# Reading an Integrase Surface, One Edit at a Time

## The surface under the binder

The target is a site-specific integrase from Xanthomonas, an enzyme of the family that cuts and rejoins DNA at defined sequences; the chain shown may be only one domain of it. The surface that the binder covers has a greasy center, built from a helix and a methionine-bearing loop, with arginines along one side. The binder is a 68-residue minibinder that lays two helices across this surface. Every structure and every change in binding described here is computed from models, and none has been tested at the bench.

Target sequence: MKNIFDFNNFHDLGNERDRWVALICVYTGARSNEIAKMEVADIVQEEGVWLFDFNLLGEFKSTKSEASERKVPIHPDLIELGILERVERLKIEKEQYFFPDLTQTANNGPAGAPQRAFIRYIARRGIKPRMGQMGLHSFRDTVITQMTRHGVSQGWRERYVGHEQSEKPSTLDTAHSLNYGQNAYEQLSKQCHPALRWEQQGVLNINKLKRFL
Starting binder sequence: GKEELKRQIREQKEKVMILFDKFMKAFNAYANAEEPSEEIEEDLDQSYDRLMDALQELKDLKEELANA

The two are predicted to dock like this:
């Protein structure tokens, strides 16, 4: 039985936009609307590390959100897939949004179209949906589960993916980590990114997918 | 109160199951069509959106109960 956690066929998922939304989902565990609301300015480099800045500063970003404000190191696979080349193109085109063709004012947020594209994709792939395993939102649970299986502590996981609403917040304090003299973003990458080496796990082919991005 | 929220959650769960059944019918129609018609595509999109809205409402109710 095929399942949604095989990313080798993402080249058949919708268009370039929809593929990027899904890819960022599986490398961050971010909620699809957090991703769909990203601005080009939210992809930043700090202390030598490329980051997604998931923040609440934009006009259409919710002040009441399930998402936590956080800066997430960009996985090396996303860089190899060309995410920084997309940033550069969007800057040249003077676009504000990382996904400029999504409707930011949509009633349930701008991720609706990528979510529907993903549903059509799994239907054409013969993947049978199940309650809790049928859309882009399922990839957040996948990332959390994968990190847990790889021994990523709750504190590092929460810093990376944000809180689950049903979990007690960890007592993470970035200042305490920095008191031991190291780049917190490099540590977050070191702790979390190995769990998300999807190509090494055989569920993604970067060279094949890159041609469709 | 808490008892009213528990009642609302129970009703919402029933709605979710009804909407899930409708979504699955539309999904299977789409998956089995060699060239899905525009009507079949719209039915899939609409049923998916309605199901996701109902699931979000259920989640919101559960969070409200947990905070009560």
């Amino acid at each position: 039985m095929k399942n949604i956690f095989d990313f080798n066929n993402f080249h058949d998922l919708g268009n370039e936009r929809d593929r990027w939304v899904a890819l960022i989902c599986v490398y961050t565990g971010a909620r699809s609307n957090e991703i769909a609301k990203m601005e080009v300015a939210d992809i930043v480099q700090e202390e030598g590390v490329w980051l997604f800045d998931f923040n609440l500063l934009g006009e259409f970003k919710s002040t009441k959100s399930e998402a936590s404000e956080r800066k997430v190191p960009i996985h090396p696979d996303l860089i190899e897939l060309g995410i920084l080349e997309r940033v550069e193109r969007l800057k040249i085109e003077k676009e504000q949004y990382f996904f400029p063709d999504l409707t930011q004012t949509a009633n349930n947020g701008p991720a609706g179209a990528p979510q529907r594209a993903f549903i059509r994709y799994i239907a054409r792939r013969g993947i049978k949906p199940r309650m809790g395993q049928m859309g882009l939102h399922s990839f957040r649970d996948t990332v959390i589960t994968q990190m847990t299986r790889h021994g990523v502590s709750q504190g590092w996981r929460e810093r990376y993916v944000g809180h689950e609403q049903s979990e007690k917040p960890s007592t993470l304090d970035t200042a305490h980590s920095l008191n031991y003299g190291q780049n917190a973003y490099e540590q977050l990458s070191k702790q979390c990114h190995p769990a998300l080496r999807w190509e090494q796990q055989g569920v993604l082919n970067i060279n094949k997918l890159k041609r469709f991005l | 109160g808490k008892e009213e929220l528990k009642r609302q959650i129970r009703e919402q769960k029933e709605k979710v199951m009804i909407l899930f059944d409708k979504f699955m019918k539309a999904f299977n129609a789409y998956a089995n069509a060699e060239e899905p018609s525009e009507e079949i595509e719209e039915d899939l999109d609409q049923s998916y959106d309605r199901l996701m809205d109902a699931l979000q409402e259920l989640k919101d109710l559960k969070e409200e109960l947990a905070n009560a």

In the starting model, the binder's first helix supplies F20, F23 and F27, which cover the target's I119, I122, A123, P129, M131 and M134. Nearby, the binder's Y30 lies over the target's R120 and A123. The second helix brings two acids, D45 and D49, which form salt bridges with the target's R120 and R116. It also carries L51, M52 and L55 to the methionine loop. This is the first working design.

## The arginine side and the connecting loop

The first candidate combines Y to N at position 30 with D to N at position 49. Once both edits are in the sequence, predicted affinity is lower, so the working design stays. In the starting model, Y30 covers the target's R120 and A123, while D49 pairs with R116. N30 keeps only a hydrogen bond from its backbone to R120, and N49 has little more than a glancing contact with N108. The binder also shifts, and its E41 picks up R116 as D45 loses R120. A likely reason is that neutral asparagine cannot replace the charge of D49, though the pair leaves the blame unassigned.

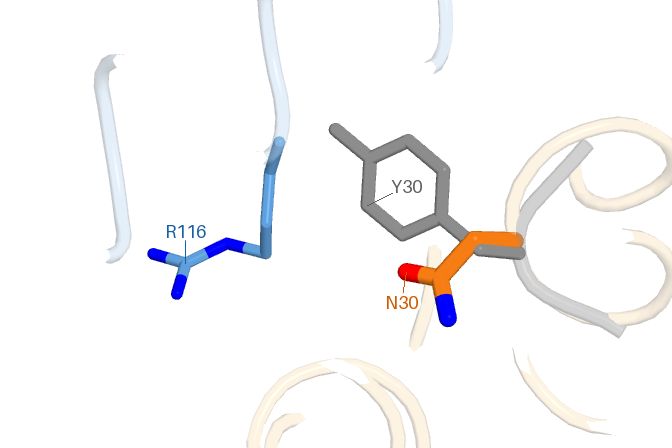
Y to N at position 30, with the old binder laid onto the new pose: old side chain gray, new one orange, and the target's R116 blue. The close-ups each come from a single predicted structure, whose polar contacts are dashed; a bond that most other predictions lack is treated as absent in the text.

The next candidate is E to Q at position 34, in the loop between the helices. With this edit introduced, the predicted affinity of the binder for the target holds steady, and the working design is kept. Neither side chain has a lasting contact with the target, so losing the charge here probably matters little.

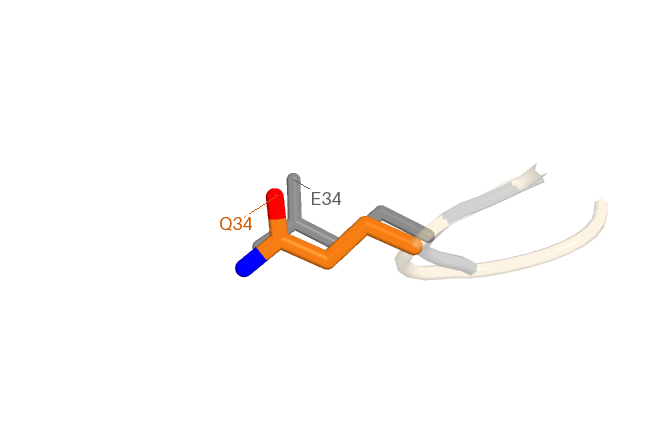
E to Q at position 34, with no target residue close enough to be drawn.

## The greasy center and the acids beside it

Now two larger aromatics arrive together: V to Y at position 16 and L to W at position 44. With them, this binder is predicted to grip the target far worse, and neither edit is carried forward. V16 had rested on the target's M131 and L44 on I119. The model no longer settles on a trustworthy placement for either new side chain. Perhaps the added bulk does not fit, but the pair cannot say which residue is at fault.

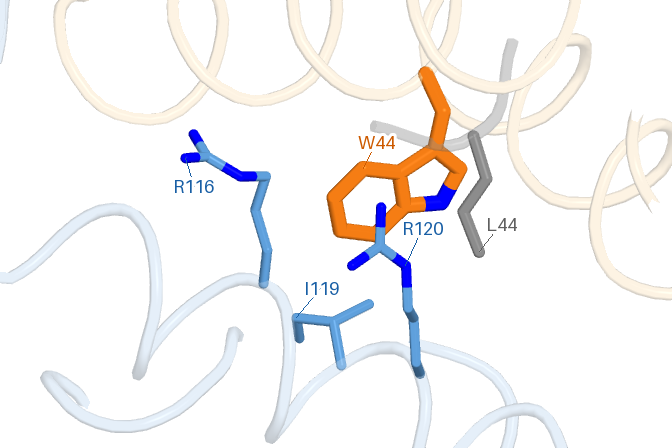
L to W at position 44, near the target's R116, I119 and R120.

The next candidate joins F to W at position 23 with D to E at position 45. Once they are in the sequence, affinity is predicted to be far lower, and the working design stands. The edited residues keep their listed partners: W23 still covers I119, P129 and M134, and E45 still holds R116 and R120. The losses are elsewhere, where the binder's V16 and L55 leave M131 and M52 leaves M134. Tryptophan's extra size may disturb the neighboring packing, but the contacts do not prove it.

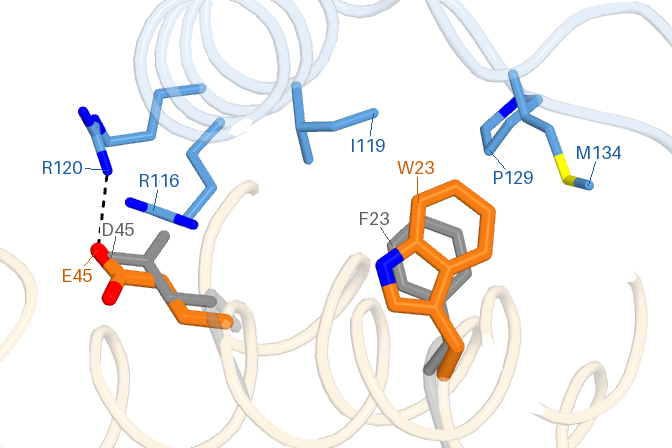
F to W at position 23 and D to E at position 45, with the target's R116, I119, R120, P129 and M134.

Position 45 returns as D to S, paired with L to D at position 51. With both introduced, the predicted affinity of the binder for the target falls, so neither is kept. S45 only grazes R116 and R120, where D45 had a salt bridge with R120. D51 hardly meets M134, which L51 had covered. One edit removes a charge facing arginines and the other puts a charge beside a greasy methionine; either could plausibly cost binding.

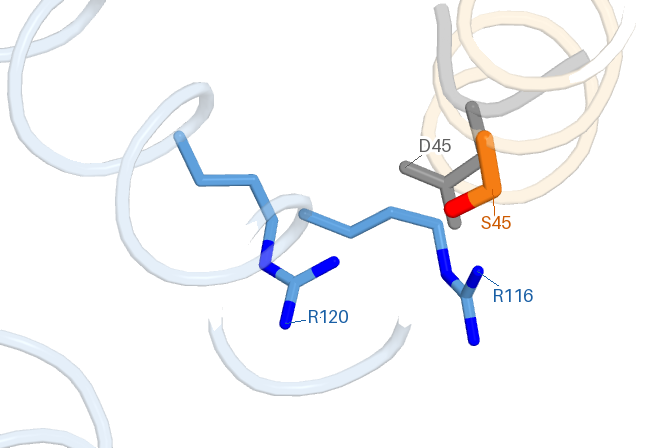
D to S at position 45, beside the target's R116 and R120.

## The far end of the second helix

This candidate changes K to I at position 59 and E to S at position 63. With the two edits, the binder is predicted to grip the target about the same, and the working design remains. K59 had a salt bridge with the target's E66 but also sat near the like-charged R31. E63 had a hydrogen bond to Q165 while lying near the like-charged E66. Both new residues lack steady contacts. Favorable and unfavorable charges vanish together, which may be why the balance barely moves.

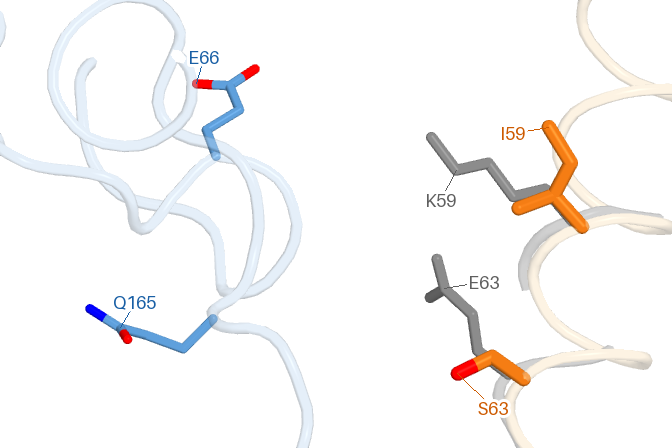
K to I at position 59 and E to S at position 63, near the target's E66 and Q165.

Next comes a single edit, D to W at position 49. Once it is in the sequence, affinity is predicted to be lower, and D49 stays. W49 gains packing against the target's N108 and Q115 but gives up the salt bridge with R116. The whole binder shifts, and D45 loses its salt bridge with R120. New aromatic contact evidently does not repay the lost charge pairing in the model.

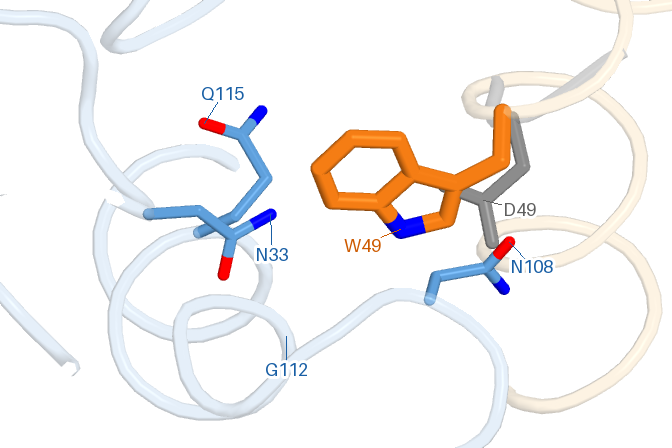
D to W at position 49, with the old binder laid onto the new pose and the target's N33, N108, G112 and Q115 drawn.

One turn further along, the edit is D to G at position 53. With it introduced, the predicted affinity of the binder for the target rises, and G53 joins the working design. Yet D53 had made a hydrogen bond to the target's N108, and G53 scarcely meets that residue. Glycine also tends to loosen helices, so the listed contacts do not explain the gain.

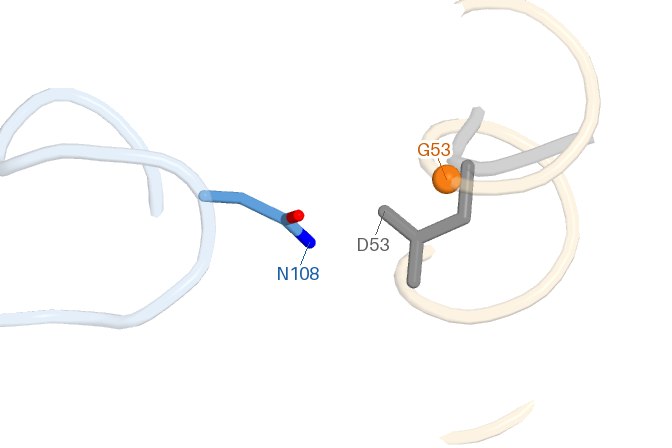
D to G at position 53, beside the target's N108.

## The aromatic face of the first helix

In the updated working design, Y30 covers the target's R120, A123 and R124. The next candidate changes Y to N at position 30 and A to Y at position 31. With these edits, the binder is predicted to grip the target far worse, so both are dropped. The model finds no reliable placement for either new residue. Asparagine offers less surface than tyrosine, while tyrosine is much bulkier than the alanine that sat on A123; the two effects cannot be separated here.

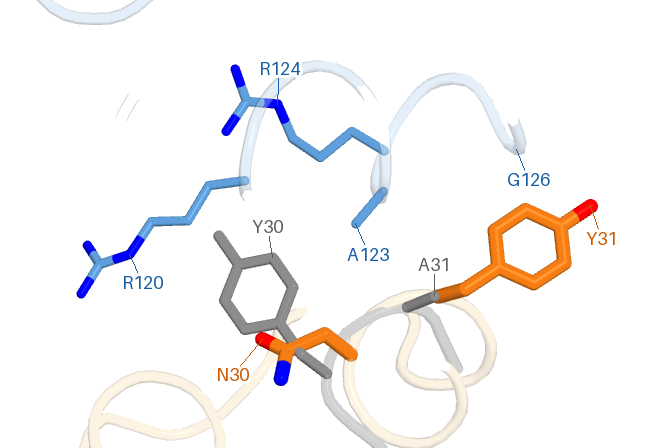
Y to N at position 30 and A to Y at position 31, with the target's R120, A123, R124 and G126.

Two phenylalanines change next, F to I at position 23 and F to I at position 27. Once both are in the sequence, affinity is predicted to be far lower, and the phenylalanines stay. I23 touches M134 but loses I119 and P129; I27 keeps I119, A123 and P129 but loses I122. Isoleucine is greasy too, so the likely shortfall is the broad, flat surface of the aromatic rings.

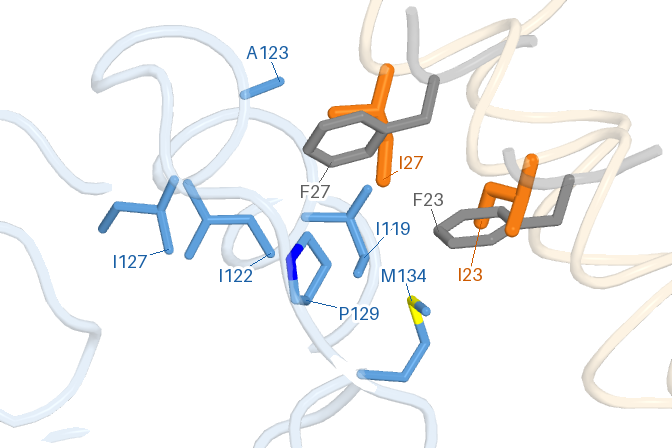
F to I at positions 23 and 27, with the target's I119, I122, A123, I127, P129 and M134.

Position 30 now takes Y to R, alongside D to N at position 60. With the pair introduced, the predicted affinity of the binder for the target falls steeply, and the working design is unchanged. R30 gives up the tyrosine's packing and sits near the target's R124, where like charges should repel. Position 60 has no steady target contact before or after, so suspicion falls mainly on R30, without proof.

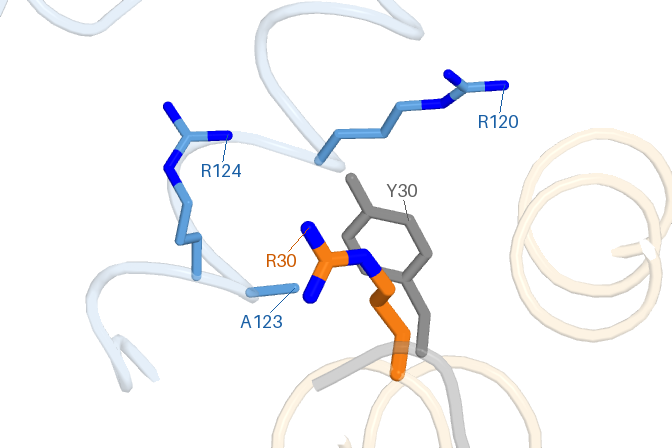
Y to R at position 30, near the target's R120, A123 and R124.

## The methionine loop and its neighbors

This candidate makes two edits on the second helix, M to N at position 52 and L to M at position 55. With them, the binder is predicted to grip the target better, and both enter the working design. M52 had rested on the target's M134; N52 instead forms a hydrogen bond to Q115. M55 keeps L55's contact with M131 and adds M134. A polar partner for Q115 and a longer greasy chain over the loop both make sense, but the credit belongs to the pair.

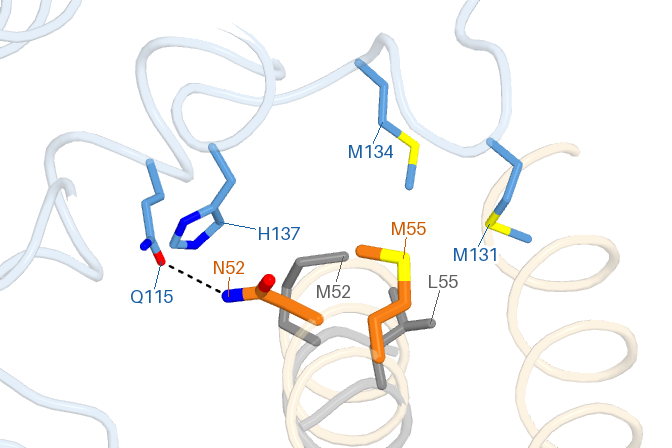
M to N at position 52 and L to M at position 55, with the target's Q115, M131, M134 and H137.

Position 55 is revisited with M to Q, together with M to R at position 17. Once these are in the sequence, affinity is predicted to be essentially unchanged, and the working design is kept. Q55 only skims M131, G132, M134 and H137, where M55 had packed firmly on the two methionines. R17 adds a faint touch on M131. The contacts do not show why the weaker packing costs so little.

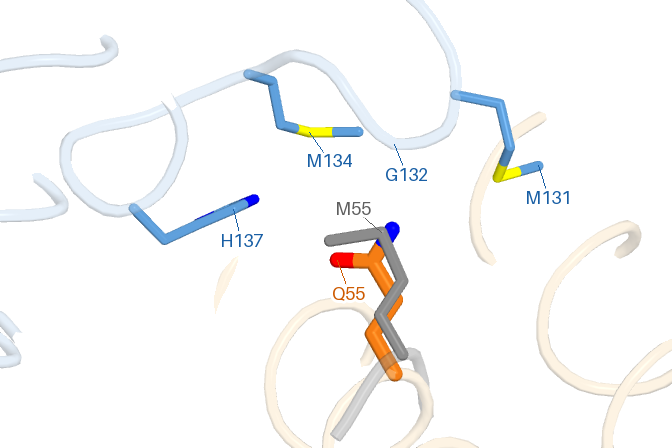
M to Q at position 55, with the target's M131, G132, M134 and H137.

The next pair is Y to F at position 48 and Q to M at position 56. With both introduced, the predicted affinity of the binder for the target holds steady, so neither is adopted. F48 keeps Y48's packing on Q115 and I119 and adds R116, which suggests that the ring matters more than the hydroxyl. M56 gains contact with N108, while N52 loses its hydrogen bond to Q115.

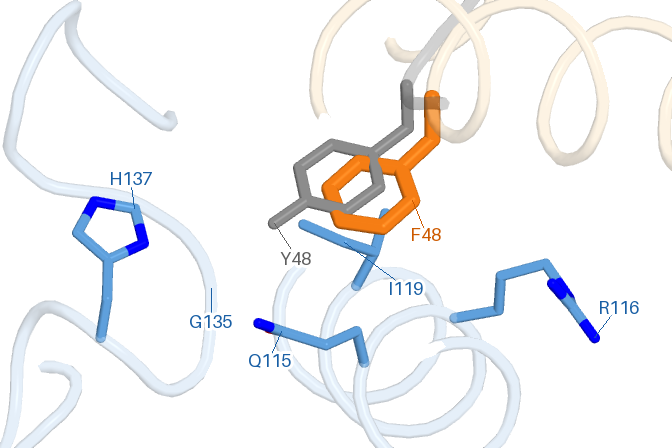
Y to F at position 48, with the target's Q115, R116, I119, G135 and H137.

## Back to the loop and the helix edges

Here Y to M at position 30 comes with E to R at position 34. With these edits, the binder is predicted to grip the target worse, and the working design holds. M30 still covers R120 and A123 but loses R124. R34 has no steady contact, where E34 had grazed R124. Methionine lacks the tyrosine ring, a plausible weakness, though the reversed charge at position 34 may contribute.

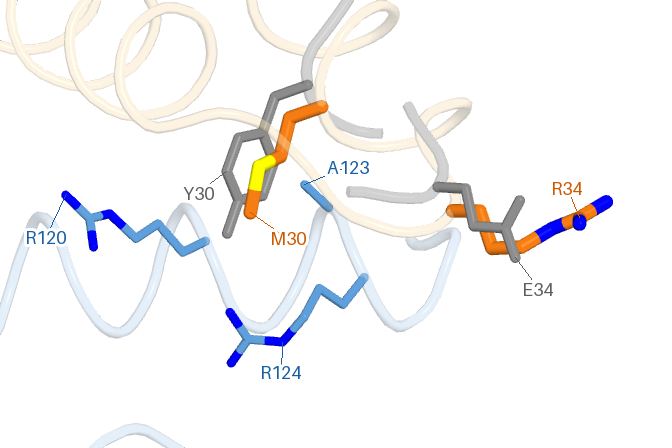
Y to M at position 30 and E to R at position 34, with the target's R120, A123 and R124.

F to W at position 23 appears again, now with P to D at position 36. Once both are in the sequence, affinity is predicted to be far lower, and F23 stays. W23 again keeps I119, P129 and M134, while V16 loses M131, A31 loses A123 and N52 loses Q115. D36 loses a light touch on R124. As before, a larger ring may upset its surroundings, but a second edit is present.

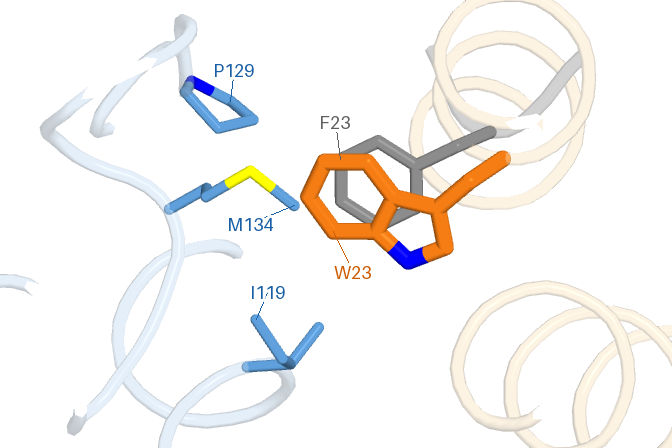
F to W at position 23, with the target's I119, P129 and M134.

Near the start of the first helix, the edit is R to P at position 10. With it introduced, the predicted affinity of the binder for the target stays level, and R10 is retained. Neither residue has a steady target contact, which fits the flat result. V16 does lose its packing on M131, apparently without a noticeable penalty.

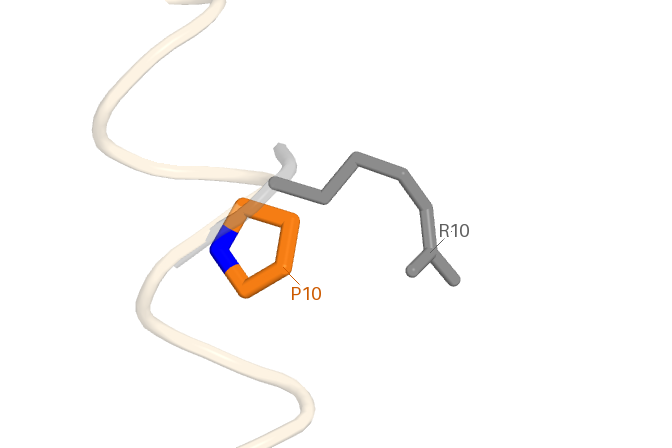
R to P at position 10, with no target residue close enough to be drawn.

The last candidate pairs D to K at position 49 with E to A at position 63. With them, the binder is predicted to grip the target far worse, and the working design stands. K49 reaches N108 but loses the salt bridge with R116, since a positive lysine cannot pair with a positive arginine. A63 drops light contacts with S65 and Q165, and N52 loses its hydrogen bond to Q115.

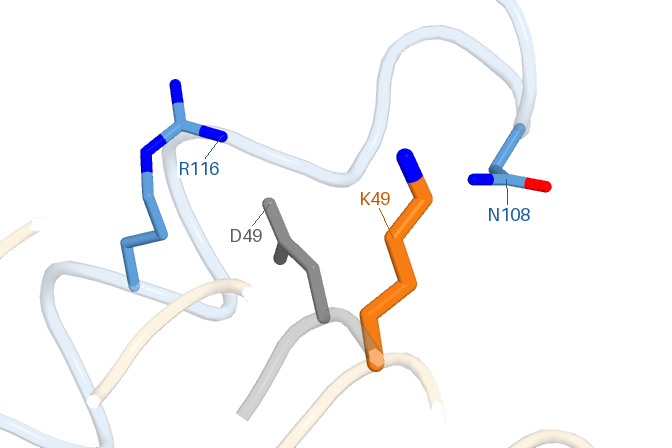
D to K at position 49, with the target's N108 and R116.

The best design overall therefore carries three edits: D to G at position 53, M to N at position 52 and L to M at position 55. Its affinity is predicted to be far higher than that of the starting design.

Final binder sequence: GKEELKRQIREQKEKVMILFDKFMKAFNAYANAEEPSEEIEEDLDQSYDRLNGAMQELKDLKEELANA

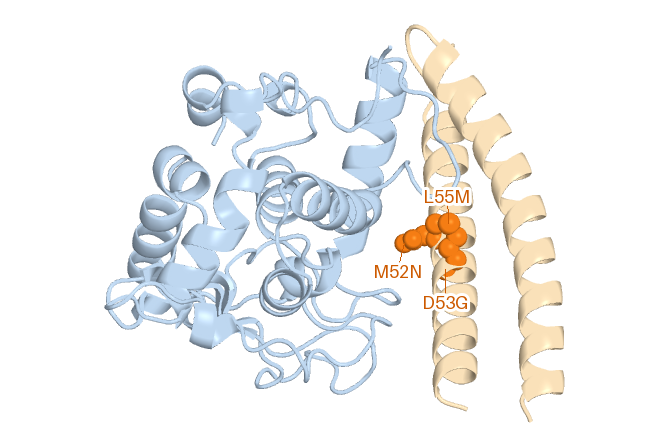
The whole final complex, with the target pale blue, the binder pale orange, and the side chains that differ from the start as orange spheres.

## What this target wants from a binder

The predictions favor a greasy, aromatic first helix. F23 and F27 belong over I119, A123 and P129: isoleucine at both positions fares badly, and tryptophan at position 23 fares badly in two different pairings. Position 30 favors tyrosine over asparagine, arginine or methionine, although every test there includes a second edit.

Facing the target's arginines, the second helix needs acids. D49 has the clearest support, because tryptophan alone weakens predicted binding, and the pairs containing asparagine or lysine do too. D45 also looks useful beside R116 and R120, but its evidence comes only from pairs.

Near the methionine loop, N52 and M55 work well together, yet glutamine at position 55 is tolerated in a later pair, so neither contact looks indispensable. G53 helps by itself for reasons the contacts leave open. Positions 10 and 34 have little steady contact and tolerate the single edits tried. The main things to avoid are positive charge facing the arginines, lost aromatic surface on the first helix, and extra bulk in its packed center.